Antibody substitutions at the surface of 5-hydroxyisourate hydrolase

A loop glutamate stands out at this site, a charged side chain amid leucines, prolines, tyrosines and exposed backbone. It belongs to our target, 5-hydroxyisourate hydrolase from Candidatus Pelagibacterales, and the binder is an antibody Fv. All structures and effects on binding here are a prediction model's presumably reasonable guesses, not measurements.

Target sequence: MSNGYLTTHVLDIYNGTPGKGIKGEIYIIENNKKNKIKEFNLNNEGRSESPILNKEEFRIGKYELVFYCGEYFKKFTNIKEPFFIDDVIIRFGINDTDQHYHVPLLVSPWSYSTYRGS

Starting antibody: VH: QVQLPESGPRLVKPSETLSLTCSVSGESIGKSYSLLTWIRQHPGKGLEWIGNILGPTMTHYSPSLKTRLTISIDTSKNQFYLRLNSATAADTAVYYCARAPLFRLPGNKYVFIMDVWGQGTTVTVSS VL: DIVMTQSPLSLPVTPGEPASISCRSSQSLLHSNGLTYLDWYLQKPGQSPQLLIYLASNRFSGVPDRFSGSGSGTYFTLKISRVEAEDVGVYYCMQSLQLPHTFGQGTKVEIK

A model of the two together, with the target as the first chain:
Amino acid sequence: MSNGYLTTHVLDIYNGTPGKGIKGEIYIIENNKKNKIKEFNLNNEGRSESPILNKEEFRIGKYELVFYCGEYFKKFTNIKEPFFIDDVIIRFGINDTDQHYHVPLLVSPWSYSTYRGS
Amino acid sequence: QVQLPESGPRLVKPSETLSLTCSVSGESIGKSYSLLTWIRQHPGKGLEWIGNILGPTMTHYSPSLKTRLTISIDTSKNQFYLRLNSATAADTAVYYCARAPLFRLPGNKYVFIMDVWGQGTTVTVSS
Amino acid sequence: DIVMTQSPLSLPVTPGEPASISCRSSQSLLHSNGLTYLDWYLQKPGQSPQLLIYLASNRFSGVPDRFSGSGSGTYFTLKISRVEAEDVGVYYCMQSLQLPHTFGQGTKVEIK
Repeated sequence: MSNGYLTTHVLDIYNGTPGKGIKGEIYIIENNKKNKIKEFNLNNEGRSESPILNKEEFRIGKYELVFYCGEYFKKFTNIKEPFFIDDVIIRFGINDTDQHYHVPLLVSPWSYSTYRGS
Repeated sequence: QVQLPESGPRLVKPSETLSLTCSVSGESIGKSYSLLTWIRQHPGKGLEWIGNILGPTMTHYSPSLKTRLTISIDTSKNQFYLRLNSATAADTAVYYCARAPLFRLPGNKYVFIMDVWGQGTTVTVSS
Repeated sequence: DIVMTQSPLSLPVTPGEPASISCRSSQSLLHSNGLTYLDWYLQKPGQSPQLLIYLASNRFSGVPDRFSGSGSGTYFTLKISRVEAEDVGVYYCMQSLQLPHTFGQGTKVEIK
């Protein structure tokens, strides 16, 4: 059966801390429509407490992660709104159900970086 | 260990583009959380920060150079680049690349610390 | 831009004696996260800069313990408890709190 799973790690590089409490959502993209799978909140380390996708949810397909960084930065900065980087949306593909997929996010109010991590 | 040799033409004519390459060895820049940085030093002067890049899209440029400056990365070649358009004699300097990895500190803090520099390359802008 | 001002700009020393270099910033380098974004570098003759001290007071790996950094807010000091001949070169402070990152003018330490 599947040995793969999906994880994330969000770092607030403006403050130099994990993205504690950032809200996220994950969608699957089917027939050009996005369908929400679940919502999650990042813990004290900027991670989800468990893999974002369980074994039944972890399948080949196109996905979209949404991180609500705007409301987070509103709480943790004095920068004039709206932020240049507000919410962050990452669309990606899973094509192997036996792999670990890790989607890190380095984010500030002015830019972000993501890649397939390990 | 990690090394960052700079390369490129040592002589650039005025109005042409100054182009430098930093070749990184000892780590993969496509998989690390390092700010990749350019710094220069004019003859007989101190250090001037030029700009940096984190991943393919997060770039920061010195305001004095911003309109002429591009920093880019090629993770497949493990290299990053400096392009400075419309060069003048004032751009004559030793150019350094450096990296600032993301260090985890006590108290769950993260900071970029510039710990490794290249050897520097002298670029002269002259007719 | 945060202006970094070093003093003295030239520091002749006798080996075995202490040395002290100061660095002032035009505004506080203390971040709300509790860290102070001030680093010290040494550029030995003919070499590229090397990191000595990060975050005001932390010695980088491999740096001799005769080097120490202190200070907070807008005033910082690098001390060498007993200068050795290999310590000659130009010392720079740098702030990384705000973009653009800025260096002091440098302090040239040389044997008198």

Antibody residues carry H: for the heavy chain or L: for the light, and unprefixed residues are the target's. Numbering runs sequentially along each chain, not by an antibody scheme.

At the start, H:Tyr33 in CDR-H1 lies against Leu11, Pro104, Leu106 and Tyr115. From CDR-H2, H:Leu54 meets Leu106, while H:Met58 covers Ile13, Ser111 and Tyr112. CDR-H3 runs along Gly16 to Pro18 and pairs H:Arg104 with that glutamate, Glu45. CDR-L1 hydrogen-bonds to the backbone of Tyr14 and Asn15. Each mutant is made from the baseline, the best design so far, and compared with it.

Mutant 1. The H:L54F/H:N108D variant is predicted to bind less tightly than the baseline. H:Leu54 rests on Leu106, and in CDR-H3, H:Asn108 lies on Pro18 and hydrogen-bonds to the Asn44 backbone. The mutant has no reliable docked structure, so its new contacts are unknown. Phenylalanine may crowd the leucine's space, or aspartate may suffer from lacking an amide donor and bringing negative charge near Glu45. The baseline stays.

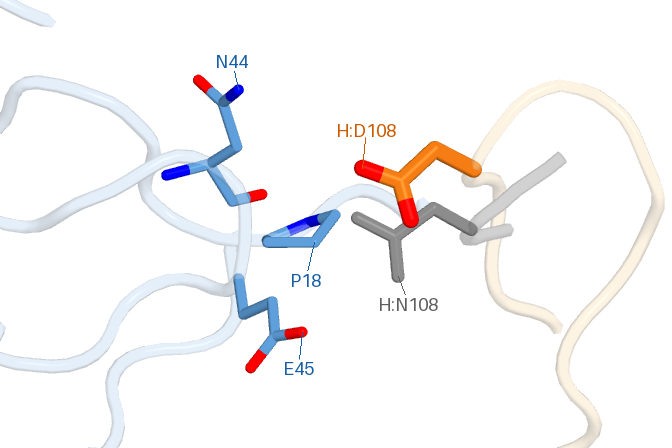
H:N108D near Pro18, Asn44 and Glu45, with the old side chain gray, the new one orange and target residues blue. Throughout, dashed lines are the polar contacts of just the one model drawn; the discussion ignores those that don't recur across predictions.

Mutant 2. The computed effect of H:Y33N/H:G55L/H:N108S on binding is negative. H:Tyr33 covers the hydrophobic patch around Leu11 and Leu106 and hydrogen-bonds to Tyr115, a job for which asparagine seems too small and polar. Leucine adds bulk where H:Gly55 only grazes Ser113, and serine shortens the side chain that reaches Asn44. With no trustworthy model of this complex, any of them could be responsible, and none is kept.

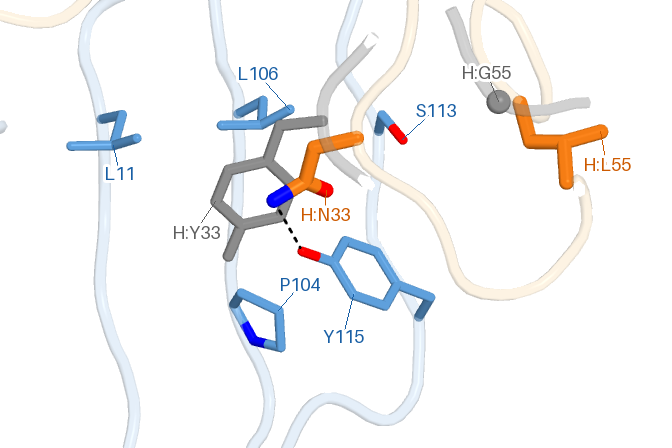
H:Y33N and H:G55L with Leu11, Pro104, Leu106, Ser113 and Tyr115.

Mutant 3. Introducing H:L36W/H:T57N/H:R104E lowers the predicted affinity. H:Leu36 in CDR-H1 has no steady hold on the target, and H:Thr57 in CDR-H2 merely brushes Tyr112. H:Arg104, however, forms the salt bridge to Glu45, so glutamate there would swap attraction for repulsion. That is the natural suspect, although the mutant's placement is too uncertain to show it. The baseline is unchanged.

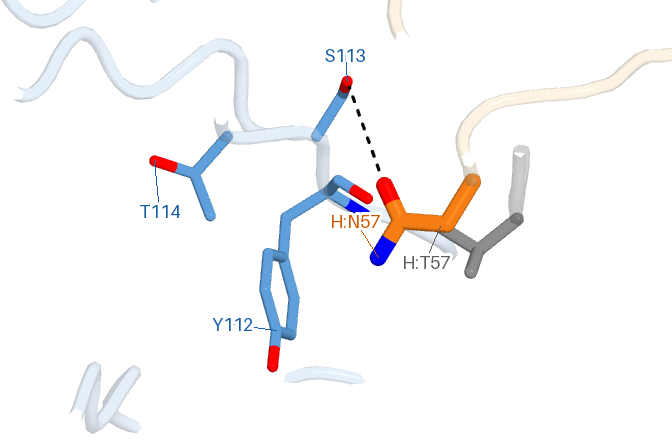
H:T57N beside Tyr112, Ser113 and Thr114.

Mutant 4. H:L54M/H:Y110L/L:H31Y appears to impair binding in the model. H:Tyr110 in CDR-H3 spreads over Leu11, Thr17 and Pro18 while its main chain bonds to that of Gly16. Leucine could keep that bond but lacks the broad, flat face. Methionine also changes the fit against Leu106, and tyrosine may not reproduce the bond from L:His31 to the Tyr14 backbone. No convincing pose emerges to separate these possibilities, and all are dropped.

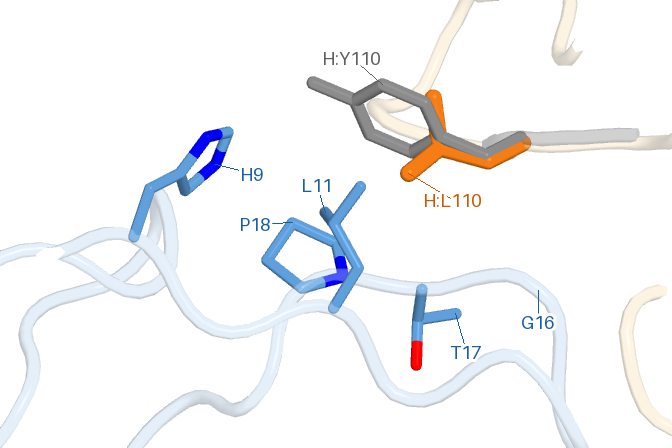
H:Y110L laid onto the earlier design's pose, with His9, Leu11, Gly16, Thr17 and Pro18.

Mutant 5. Against the baseline, H:P56N/H:N108G/L:L35F loses on predicted affinity. Neither H:Pro56 in CDR-H2 nor L:Leu35 in CDR-L1 touches the target consistently, whereas glycine strips away the H:Asn108 side chain that sits between Pro18 and Asn44. Removing a proline and adding a glycine could also loosen both heavy-chain loops. The binding mode is again unresolved, and we keep the starting design.

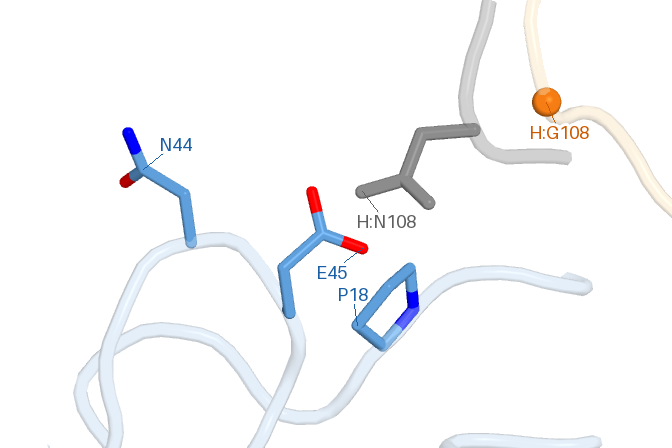
H:N108G superposed on the earlier design's pose, near Pro18, Asn44 and Glu45.

Mutant 6. The H:Y33W/H:L54A variant is expected to bind more weakly than the baseline. Both original residues lean on Leu106. Tryptophan enlarges one and gives up the hydroxyl available for bonding to Tyr115, while alanine cuts the other back to a methyl group. The prediction cannot place the mutant with confidence, and this pair alone cannot tell us which substitution is costly. The baseline holds.

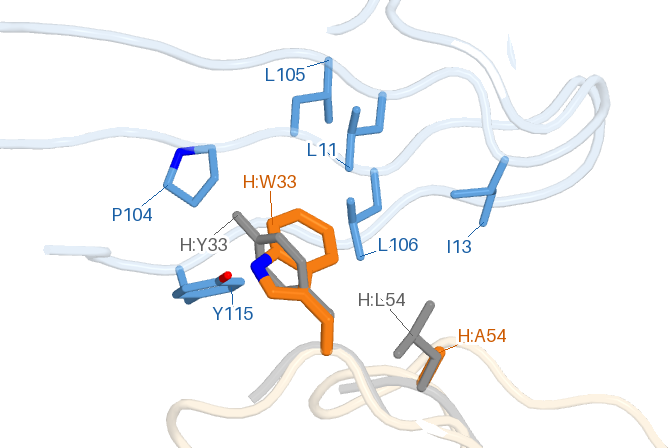
H:Y33W and H:L54A laid onto the earlier design's pose, with Leu11, Ile13, Pro104, Leu105, Leu106 and Tyr115.

Mutant 7. The predicted effect of H:Y33W/H:T59I on binding is positive. H:Trp33 retains the tyrosine's packing partners and adds Leu105. Its hydrogen bond to Tyr115 is gone, but H:Lys31 now lies against that residue and bonds to it through the backbone. Position H:59 in CDR-H2 stays clear of the target before and after. The larger ring plausibly covers the hydrophobic patch better, which would point to H:L54A as the trouble in mutant 6, though an indirect contribution from isoleucine remains possible. Both substitutions enter the baseline.

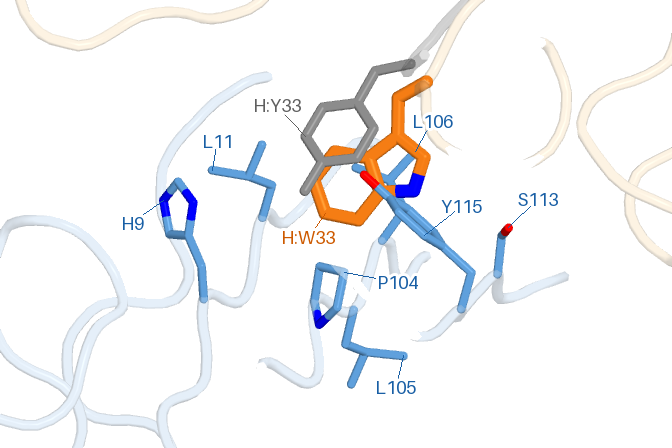
H:Y33W among His9, Leu11, Pro104, Leu105, Leu106, Ser113 and Tyr115.

Mutant 8. Introducing H:K109R/L:L35F/L:H101A raises the computed affinity. In CDR-H3, H:Lys109 simply rests on Thr17, whereas arginine hydrogen-bonds to the backbone of Asn15 and Gly16. Its guanidinium, with several donors in one plane, suits exposed carbonyls. Neither light-chain position, in CDR-L1 and CDR-L3 respectively, makes steady contact before or after. Nearby, L:His31 trades its bond to the Tyr14 backbone for packing on that residue, L:Asn33 shifts its backbone bond from Asn15 to Tyr14, and H:Met58 leaves Ile13. Arginine offers the most direct explanation but is not isolated, and all three are carried forward.

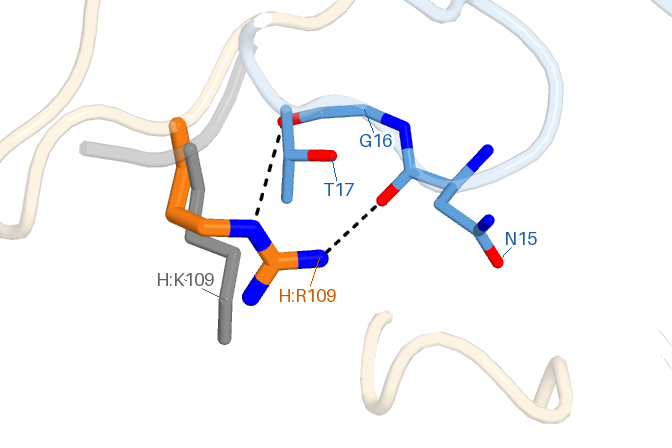
H:K109R alongside Asn15, Gly16 and Thr17.

Mutant 9. H:L54V/L:S32H appears to weaken the modelled binding. In CDR-L1, L:Ser32 hardly reaches Tyr14, but histidine packs against it and hydrogen-bonds to both Tyr14 and Asn15. H:Met58 regains Ile13, H:Leu102 meets Leu11, and L:His31 takes back the Tyr14 backbone bond from L:Asn33. On the other side of the ledger, the shorter valine only skims Leu106 and Ser113, and H:Arg109 loses its bond to Gly16. Those losses may outweigh the gains, a reminder that new hydrogen bonds need not improve a design. Neither substitution is kept.

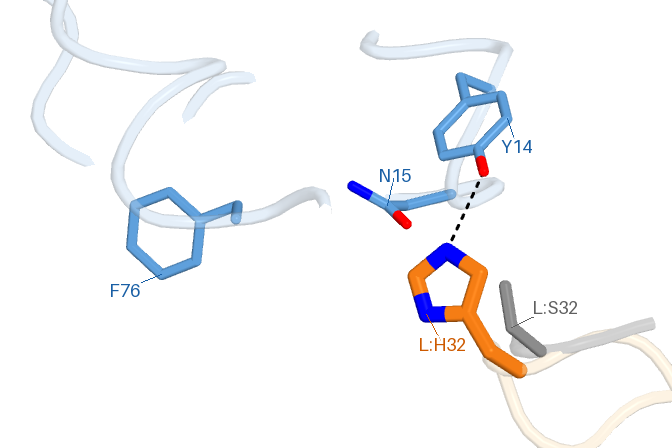
L:S32H with Tyr14, Asn15 and Phe76.

Mutant 10. Against the baseline, H:G30S/H:R104L/H:R109N loses by a wide margin on predicted affinity. H:Gly30 in CDR-H1 makes only glancing contact with Tyr115, so the arginines are likelier causes. Leucine cannot form a salt bridge with Glu45, and asparagine is probably too short to reach the Asn15 and Gly16 backbone as arginine does. There is no dependable pose to check this against, and the baseline stands.

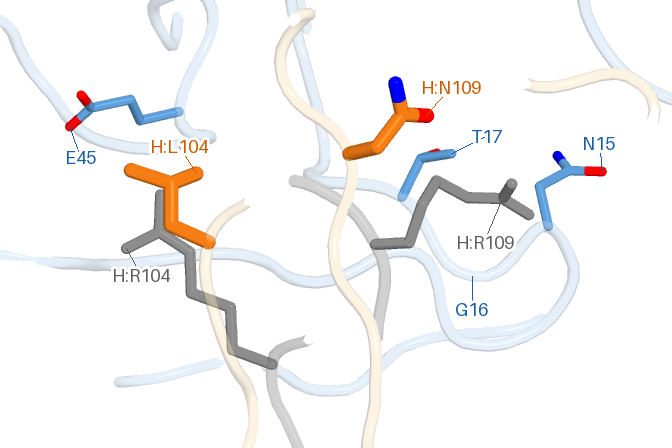
H:R109N and H:R104L with Asn15, Gly16, Thr17 and Glu45.

Mutant 11. The H:L102F variant is predicted to bind more tightly than the baseline. This CDR-H3 leucine only just reaches Leu11 and Leu106, and phenylalanine packs against both. Because the substitution comes alone, the credit is its own. The ring presumably fills spare room over the same hydrophobic patch that H:Trp33 occupies. It joins the baseline.

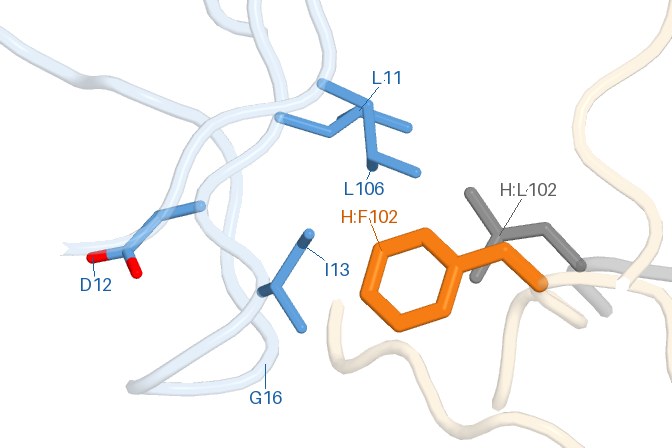
H:L102F with Leu11, Asp12, Ile13, Gly16 and Leu106.

Mutant 12. The computed effect of H:S32G/H:M58K/H:R109L on binding is strongly negative. H:Ser32 in CDR-H1 has little to do with the target beyond brushing Tyr115. Lysine puts a charge where H:Met58 lies on Ser111 and Tyr112. Leucine might keep the packing of H:Arg109 on Thr17, but its side chain cannot bond to the Asn15 and Gly16 backbone. Either change could hurt, and the model settles on no clear arrangement. All three are discarded.

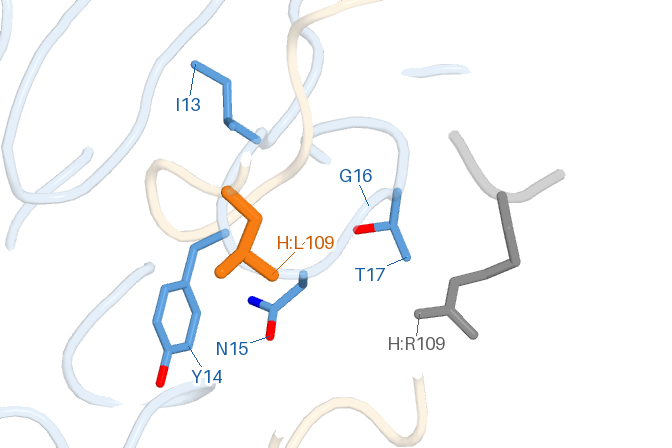
H:R109L placed on the earlier design's pose, beside Ile13, Tyr14, Asn15, Gly16 and Thr17.

Mutant 13. Introducing H:L36W/H:T57N/H:V111A raises the predicted affinity. Positions H:36 and H:111, the latter in CDR-H3, remain without steady target contacts. H:Asn57 brushes Ser111 as well as Tyr112, and H:Lys31 actually loses its hold on Tyr115. The contacts do not explain the gain, which might come from how the loops are supported. Since H:L36W and H:T57N also occur in mutant 3, suspicion there falls more firmly on H:R104E, although the backgrounds differ. This mutant becomes the baseline.

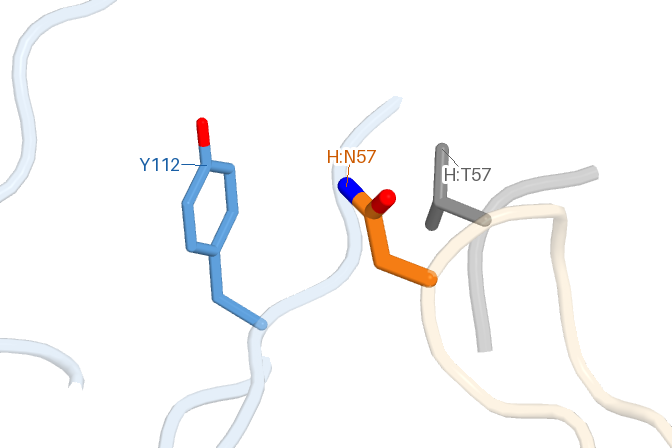
H:T57N next to Tyr112.

Mutant 14. H:N57S appears to have essentially no effect on modelled binding. Serine replaces the light touch of asparagine with a hydrogen bond to the Tyr112 backbone, and H:Lys31 recovers its packing and bond with Tyr115. These bonds may merely replace ones otherwise made to water. The baseline keeps H:Asn57.

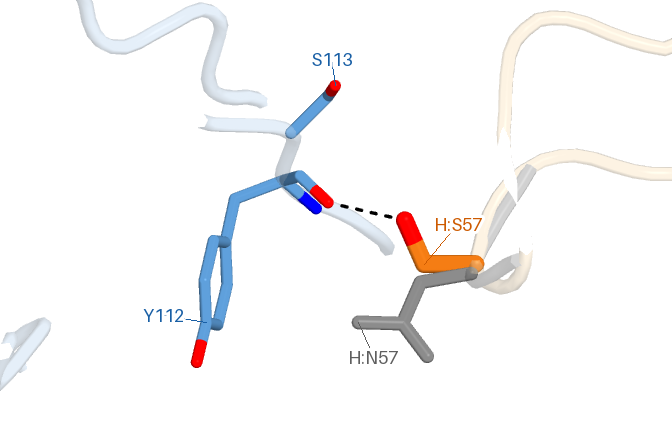
H:N57S next to Tyr112 and Ser113.

The best design overall is mutant 13, which has a confidently modelled interface and is predicted to bind far better than the start. It carries H:Y33W/H:L36W/H:T57N/H:T59I/H:L102F/H:K109R/H:V111A and L:L35F/L:H101A.

Final antibody: VH: QVQLPESGPRLVKPSETLSLTCSVSGESIGKSWSLWTWIRQHPGKGLEWIGNILGPNMIHYSPSLKTRLTISIDTSKNQFYLRLNSATAADTAVYYCARAPFFRLPGNRYAFIMDVWGQGTTVTVSS VL: DIVMTQSPLSLPVTPGEPASISCRSSQSLLHSNGFTYLDWYLQKPGQSPQLLIYLASNRFSGVPDRFSGSGSGTYFTLKISRVEAEDVGVYYCMQSLQLPATFGQGTKVEIK

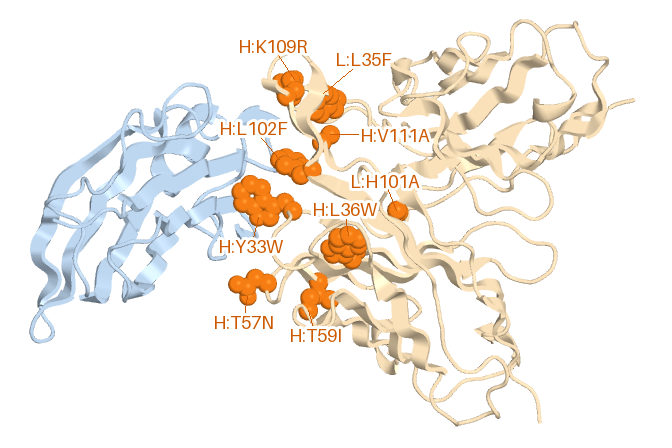
The whole final complex, with the target pale blue, the antibody pale orange and side chains that differ from the start as orange spheres.

For this target, the predictions favor large aromatic side chains over Leu11 and Leu106: tryptophan at H:33 and, on the cleanest evidence, phenylalanine at H:102. Around them, they favor keeping leucine at H:54, methionine at H:58 against Ile13, Ser111 and Tyr112, and tyrosine at H:110 across Thr17 and Pro18. The polar side of the site appears to want a positive charge at H:104 for Glu45, an amide at H:108 for the Asn44 backbone, and a long hydrogen-bond donor, arginine, at H:109 for the Asn15 and Gly16 backbone. L:His31, L:Ser32 and L:Asn33 complete the interface around Tyr14 and Asn15, while H:57 accepts asparagine or serine about equally.

The warnings are less certain, because they come from combined substitutions. The predictions argue against shrinking H:33 or H:110, replacing H:Leu54 or H:Asn108, putting a charge at H:58, removing either arginine, or bringing an acid near Glu45. They also give little reason to chase extra hydrogen bonds at the rim, least of all at the expense of hydrophobic packing in the center.